Nanobody design against a DUF2116 family zinc-ribbon protein

The target is a DUF2116 family Zn-ribbon domain-containing protein from Cytophagales.

Target sequence: MENLSPKQCLQCGNPLVGRADKKFCDAYCRNSYNNQHKAAEEQYIMMVNSQIRRNRRILKDLCPEGKSTVRKEVLDRLGYDYRYFSSIFKSQFGPYYLVYDYGFSPMTDDRGIKKAIIIQRQDYMDEPSFNIWKKS

Starting nanobody, numbered sequentially like the target: QVQLVESGGGLVQVGGSLRLSCVVSGSIFFFGITGWYRQAPGKRREMVADITGLGRTKYAGSVKGRFTISRDNAKKTSYLQMNNVKPEDTGVYYCRLHSLGPYWGQGTQVTVSS

This is the structural model for those sequences.
């Protein structure tokens, strides 16, 4: 066990010398790492929030009269991100993925064309519509 | 898997310019702090510049006023514009991205000749 595998400083990538649990070259690298880590956490939240607001803007702009239907490719071209929504309202006609005060329900028409039915939120949609914990 | 791919390295004359690129795979580009480090032969790797997703930048003192870090969100790419290069700028330049932890590129060689 005479050979040590060099570990790299988490900030600068240089080989570490000293105890096996050492993570940083010095206090400067540790502080830089911690500062970047905090900034990345805040940036992640801000970027997700920004995309959610962009998703909402896209839906609002496509839905000037409170309901519309567009092809999926329109949402794709506008930069809609299907990972992000604020809530789901399940109706008897299918789920609506809400982004605050607007949402859409995915559908495929008789010709196989993927579309989105875009709606403006109504007050009744604030009531629970399903239980994610319910087993059938 | 996250990949950082540097390009743009090569031979450049003293006082010349070179632009390095780092293409980042996937959405992690938007959530991380992108930076550039360099390592000269026989020397330790050192920070050169970094940029946040909001555009805030930091530079090593030895490159301030000569190098500019920037980003292009559409291409998921970070750039290092190296102007008025000096022999001391010779080394392997590594792209680094910090999100939950660090990611490194493979490095690209920059050689400054007289």

Every structure and binding outcome here is a computational estimate, and none has been measured.

1. We begin in the nanobody's CDR2, changing Gly53 to Lys and Leu54 to Thr. The glycine's backbone hydrogen-bonds to target Gln43, and the leucine lies against target Met46. The design ranks far worse than its parent. Lys53 only grazes the target, Thr54 makes no lasting contact, and Gln43 loses its bonds to the backbone of both CDR1 and CDR2, suggesting that the loops have shifted.

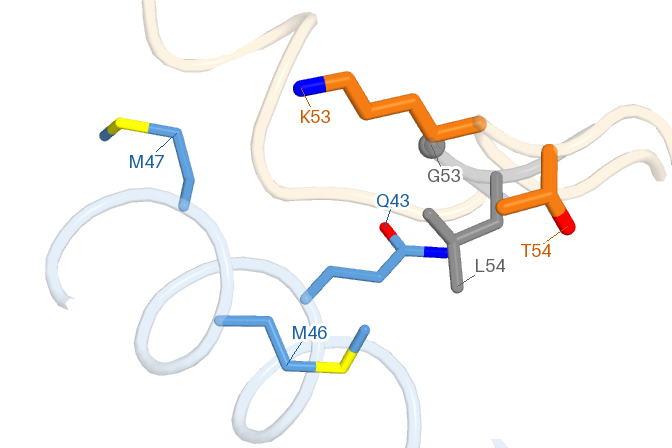
Gly53 to Lys and Leu54 to Thr near Gln43, Met46 and Met47, with old side chains gray, new ones orange and target residues blue. The close-ups each come from a single predicted structure, whose polar contacts are dashed; a bond that most other predictions lack is treated as absent in the text.

2. Next come Phe31 to Tyr in CDR1 and Arg96 to Ile in CDR3. Phe31 rests on the target's Tyr44 and Met47, while Arg96 hydrogen-bonds to its Gln11 and Gln36 and the backbone of Leu10 and Gln11. Binding is predicted to weaken sharply, and no reliable complex emerges. Isoleucine cannot supply those bonds, though the added hydroxyl may also contribute.

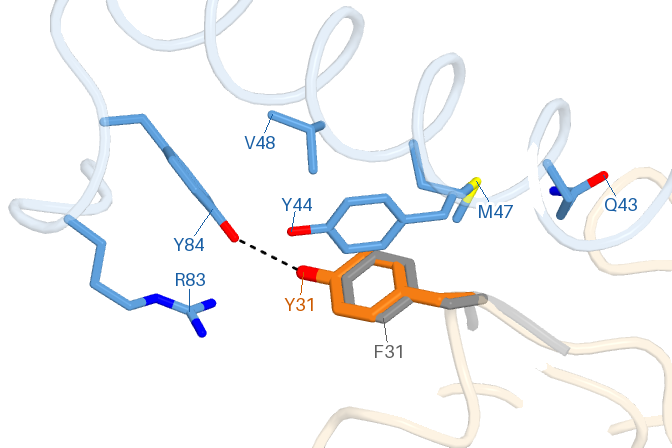
Phe31 to Tyr beside target Gln43, Tyr44 and Met47.

3. Here we change Gly32 to Gln in CDR1, with Arg96 to Ser, His98 to Asp and Ser99 to Trp in CDR3. On the target, Gly32 bonds to Gln43, Arg96 holds its polar network, and Ser99 brushes His37 and Ala40. His98 lies against Tyr33, Gln36 and His37, hydrogen-bonding to the last. The combination is predicted to be strongly deleterious. Without a dependable pose, we can only suspect lost polar contacts or crowding by tryptophan.

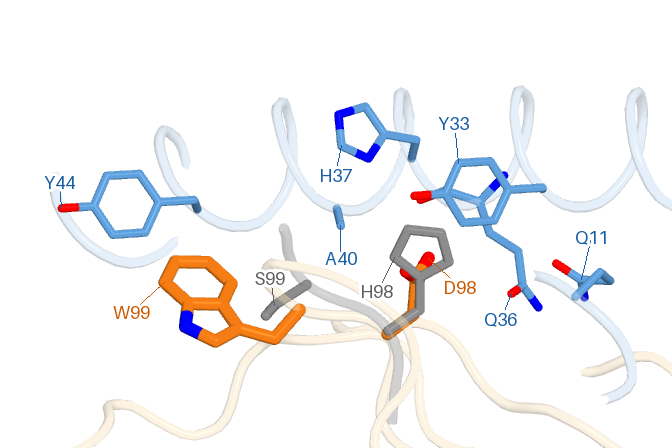
Ser99 to Trp and His98 to Asp, overlaid on the parent's pose near target Tyr33, Gln36, His37 and Ala40.

4. Now take Gly53 to Leu, Leu54 to Phe, His98 to Gln and Leu100 to Asn. The first three contact the target as before, and Leu100 skims its Tyr33 and His37. This design ranks worse. Leu53 keeps the backbone bond to Gln43, Phe54 still meets Met46, and Asn100 gains a backbone bond to Tyr33. Gln98, however, loses His37, a plausible cause.

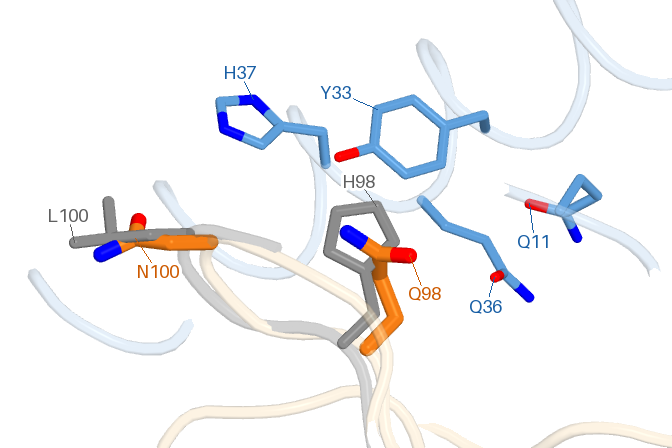
His98 to Gln and Leu100 to Asn near target Tyr33, Gln36 and His37.

5. We pair Phe31 to Leu with Arg96 to Leu, replacing the ring on target Tyr44 and Met47 and the hydrogen-bond donor at target Gln11 and Gln36. The result is predicted to bind far more weakly, and its placement is uncertain. Losing arginine is the common thread with designs 2 and 3, although it never changes alone.

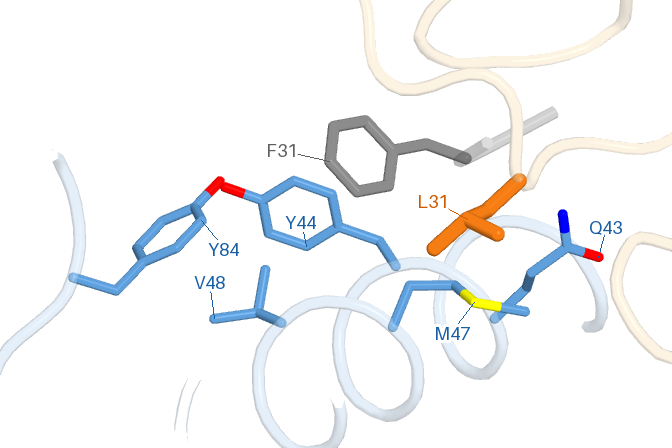
Phe31 to Leu, overlaid on the parent's pose beside target Tyr44 and Met47.

6. In CDR3, we change Leu100 to Ile and Gly101 to Ala. Both old residues brush target Tyr33, and the leucine also brushes His37. The pair is predicted to be neutral. Ile100 stays peripheral, Ala101 loses contact, and the nanobody's Pro102 settles on Tyr33. Such marginal contacts probably matter little, and the starting sequence remains the parent.

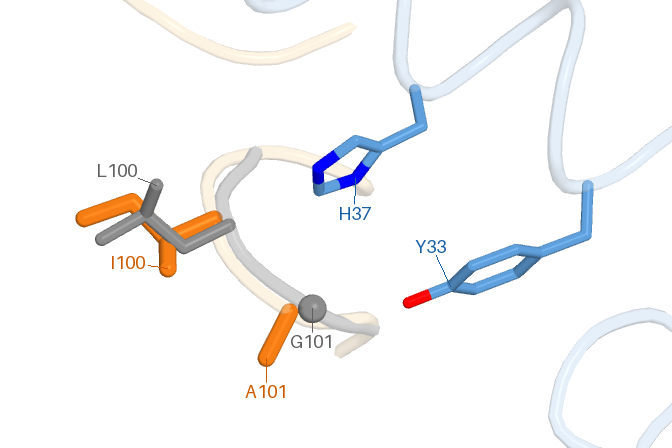
Leu100 to Ile and Gly101 to Ala near target Tyr33 and His37.

7. Consider Phe30 to Leu in CDR1 with His98 to Leu. Phe30 bonds through its backbone to target Gln43, and His98 sits against target Tyr33, Gln36 and His37. Together, the changes are predicted to weaken binding. Leu30 preserves its bond, but Leu98 no longer reaches His37, and the nanobody's Ile33 leaves target Ala39. Reduced contact along this helix may be responsible.

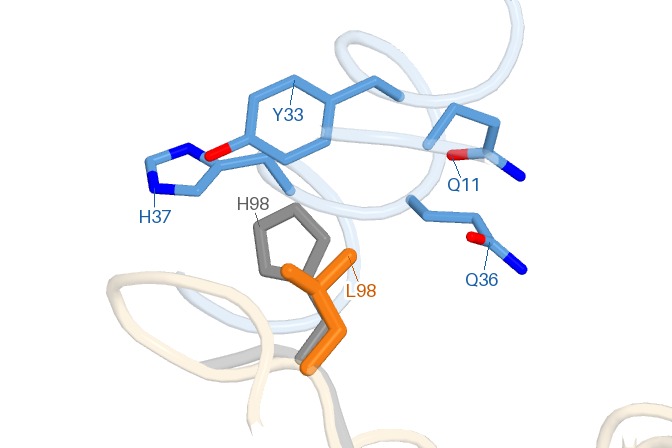
His98 to Leu among target Tyr33, Gln36 and His37.

8. This design combines Ile28 to Ala, Phe30 to Leu, Ser99 to Ala and Leu100 to Phe. Ile28 has no stable contact, Phe30 bonds to target Gln43, and Ser99 and Leu100 skim the helix around target His37. It ranks better and becomes the parent sequence. Phe100 reaches the target's Glu41 and Tyr44, Leu30 meets Met47, and Phe31 adds Ala40. The wider nonpolar packing may outweigh the loss of backbone bonds to Gln43, though no single change can take credit.

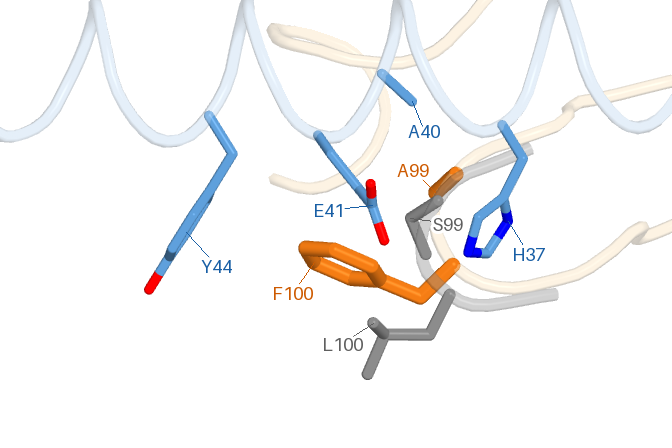
Leu100 to Phe and Ser99 to Ala near target His37, Ala40, Glu41 and Tyr44.

9. From that parent, we try Leu54 to Tyr and Phe100 to Gly. Leu54 now only grazes target Gln43, while Phe100 leans on target Glu41 and Tyr44. Predicted binding is weaker. Tyr54 contacts Gln43 and Met46, and backbone bonds to Gln43 return, but glycine cannot reach Tyr44, and the nanobody's Phe31 and Ile33 leave target Ala40. Packing here seems worth more than those bonds.

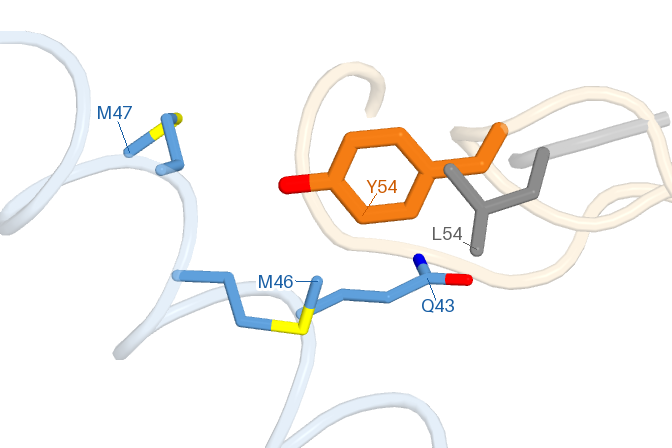
Leu54 to Tyr beside target Gln43, Met46 and Met47.

10. The changes here are Phe31 to Val, Ile33 to Thr, Leu54 to Phe and Arg96 to Val. On the target, Phe31 covers Ala40, Gln43, Tyr44 and Met47, and Ile33 covers Gln36, Ala39 and Ala40. Leu54 brushes Gln43, and Arg96 bonds around Gln11 and Gln36. The design ranks worse. Val31 keeps its partners and Phe54 gains packing, but Thr33 retains only Gln36 and Val96 loses contact. The nanobody's Asp50 stops bonding to Gln36, and its His98 moves from His37 to Gln11. A complex is thus still modelled without arginine, but the disrupted polar network probably costs it.

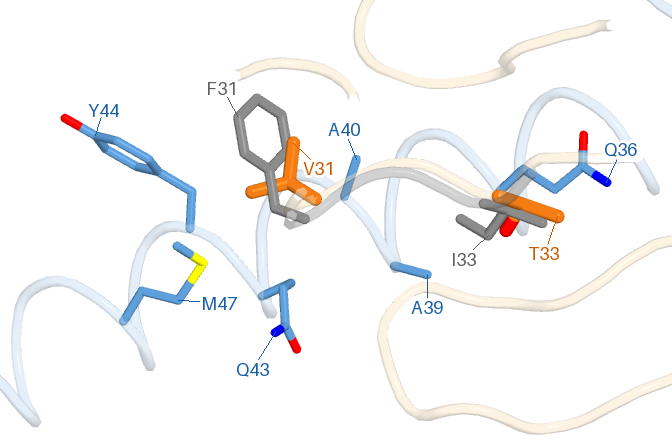
Phe31 to Val and Ile33 to Thr along target Gln36, Ala40, Tyr44 and Met47.

11. Now we make Ile33 to Val in CDR1 and Pro102 to Val in CDR3. Ile33 touches the target's Gln36, Ala39 and Ala40, and Pro102 its Tyr33. The pair is predicted to be beneficial, so both changes enter the parent sequence. Val33 keeps only Gln36, Val102 stays on Tyr33, and framework Trp104 leaves target Gly13. These contacts do not explain the gain.

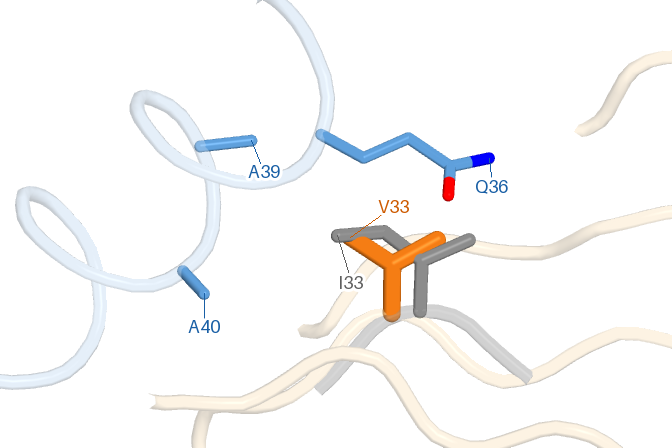
Ile33 to Val near target Gln36, Ala39 and Ala40.

12. We turn to Leu54 to Asn and Phe100 to Tyr. In this parent, Leu54 rests on target Gln43 and Phe100 on target Tyr44. The ranking is essentially unchanged, and the parent stays. Asn54 only brushes Gln43, and Tyr100 lightly touches His37 and Tyr44. Either aromatic ring may therefore serve at 100, even without close packing.

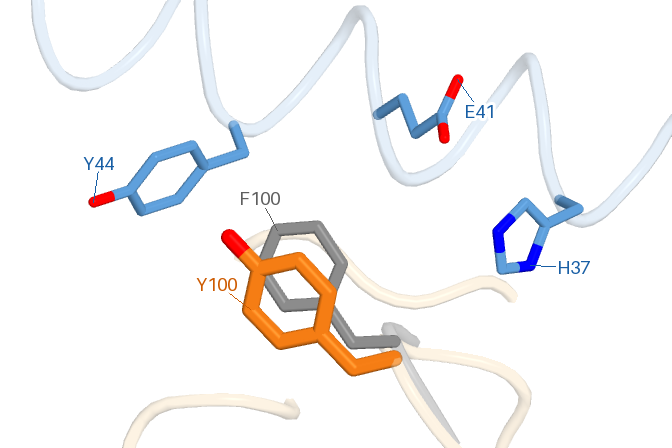
Phe100 to Tyr near target His37, Glu41 and Tyr44.

13. Take Ala28 to Ser, Leu54 to Asp, Lys58 to Asn and His98 to Leu. Ala28 and Lys58 make no lasting contact, Leu54 touches target Gln43, and His98 packs around target His37 and bonds to it. The predicted effect is neutral. Asp54 grazes Gln43, and framework Tyr37 and Trp104 add contacts to target Gln11 and Gly13. Unlike in design 7, Leu98 retains His37, suggesting that packing there can suffice without the hydrogen bond.

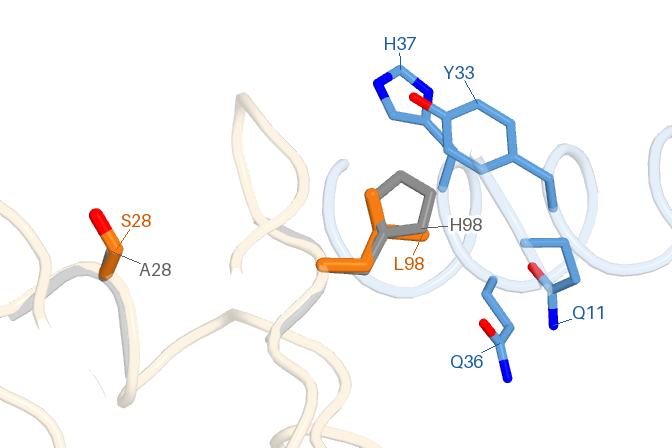
His98 to Leu and Ala28 to Ser, shown with target Tyr33, Gln36 and His37.

14. On the same parent, we change His98 to Asn and Val102 to Ile. Both old residues touch target Tyr33, and His98 also engages Gln36 and His37. This version is predicted to bind more weakly. Ile102 stays on Tyr33, but Asn98 keeps only Gln36. The smaller polar side chain probably covers too little of the helix.

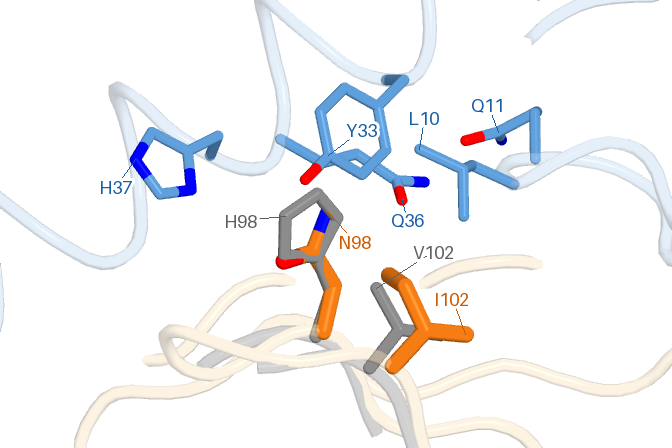
His98 to Asn and Val102 to Ile near target Tyr33, Gln36 and His37.

15. We combine Leu54 to Asp, Arg56 to Lys, Lys58 to Asn and His98 to Leu. Arg56 and Lys58 in CDR2 have no stable partners, Leu54 meets target Gln43, and His98 spans target Tyr33, Gln36 and His37. It ranks about level with the parent. The contacts mirror design 13, with Leu98 again preserving the packing, and the CDR2 changes appear tolerated.

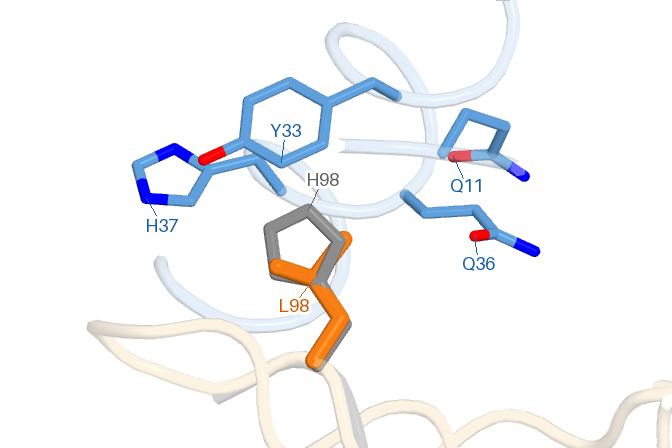
His98 to Leu beside target Gln11, Tyr33, Gln36 and His37.

The best overall is design 11, which carries Ile28 to Ala, Phe30 to Leu, Ile33 to Val, Ser99 to Ala, Leu100 to Phe and Pro102 to Val. It ranks better than the start, with moderate confidence in its predicted interface.

Its sequence is: QVQLVESGGGLVQVGGSLRLSCVVSGSAFLFGVTGWYRQAPGKRREMVADITGLGRTKYAGSVKGRFTISRDNAKKTSYLQMNNVKPEDTGVYYCRLHAFGVYWGQGTQVTVSS

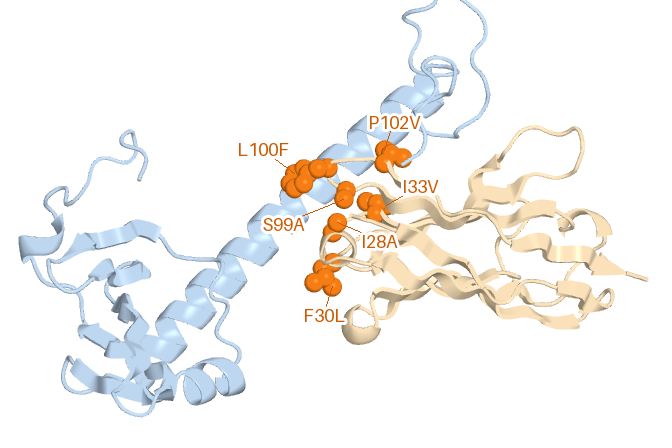
The whole complex, with the target pale blue, the nanobody pale orange and side chains that differ from the start as orange spheres.

For this target, the predictions favor a polar anchor beside a largely nonpolar surface. The anchor is the nanobody's Arg96, bonding to target Leu10, Gln11 and Gln36, with Asp50 also holding Gln36. Framework Tyr37, Arg44, Arg45 and Trp104, never varied here, meet the target loop from Gln11 to Asn14.

Along the target's helix, the predictions favor a side chain at nanobody position 98 that spans Tyr33, Gln36 and His37: histidine, or leucine where it keeps that reach. They also favor an aromatic ring at 100 near target Tyr44, Leu30 and Phe31 against the Met47 end, and valines at 33 and 102, tested only together. Positions 28, 54, 56 and 58 look permissive in the later parent.

They disfavor replacing Arg96, putting Asn, Asp or Gln at 98, reducing 100 to glycine, and pairing Lys53 with Thr54. Because every design combines changes, each position's role remains an inference.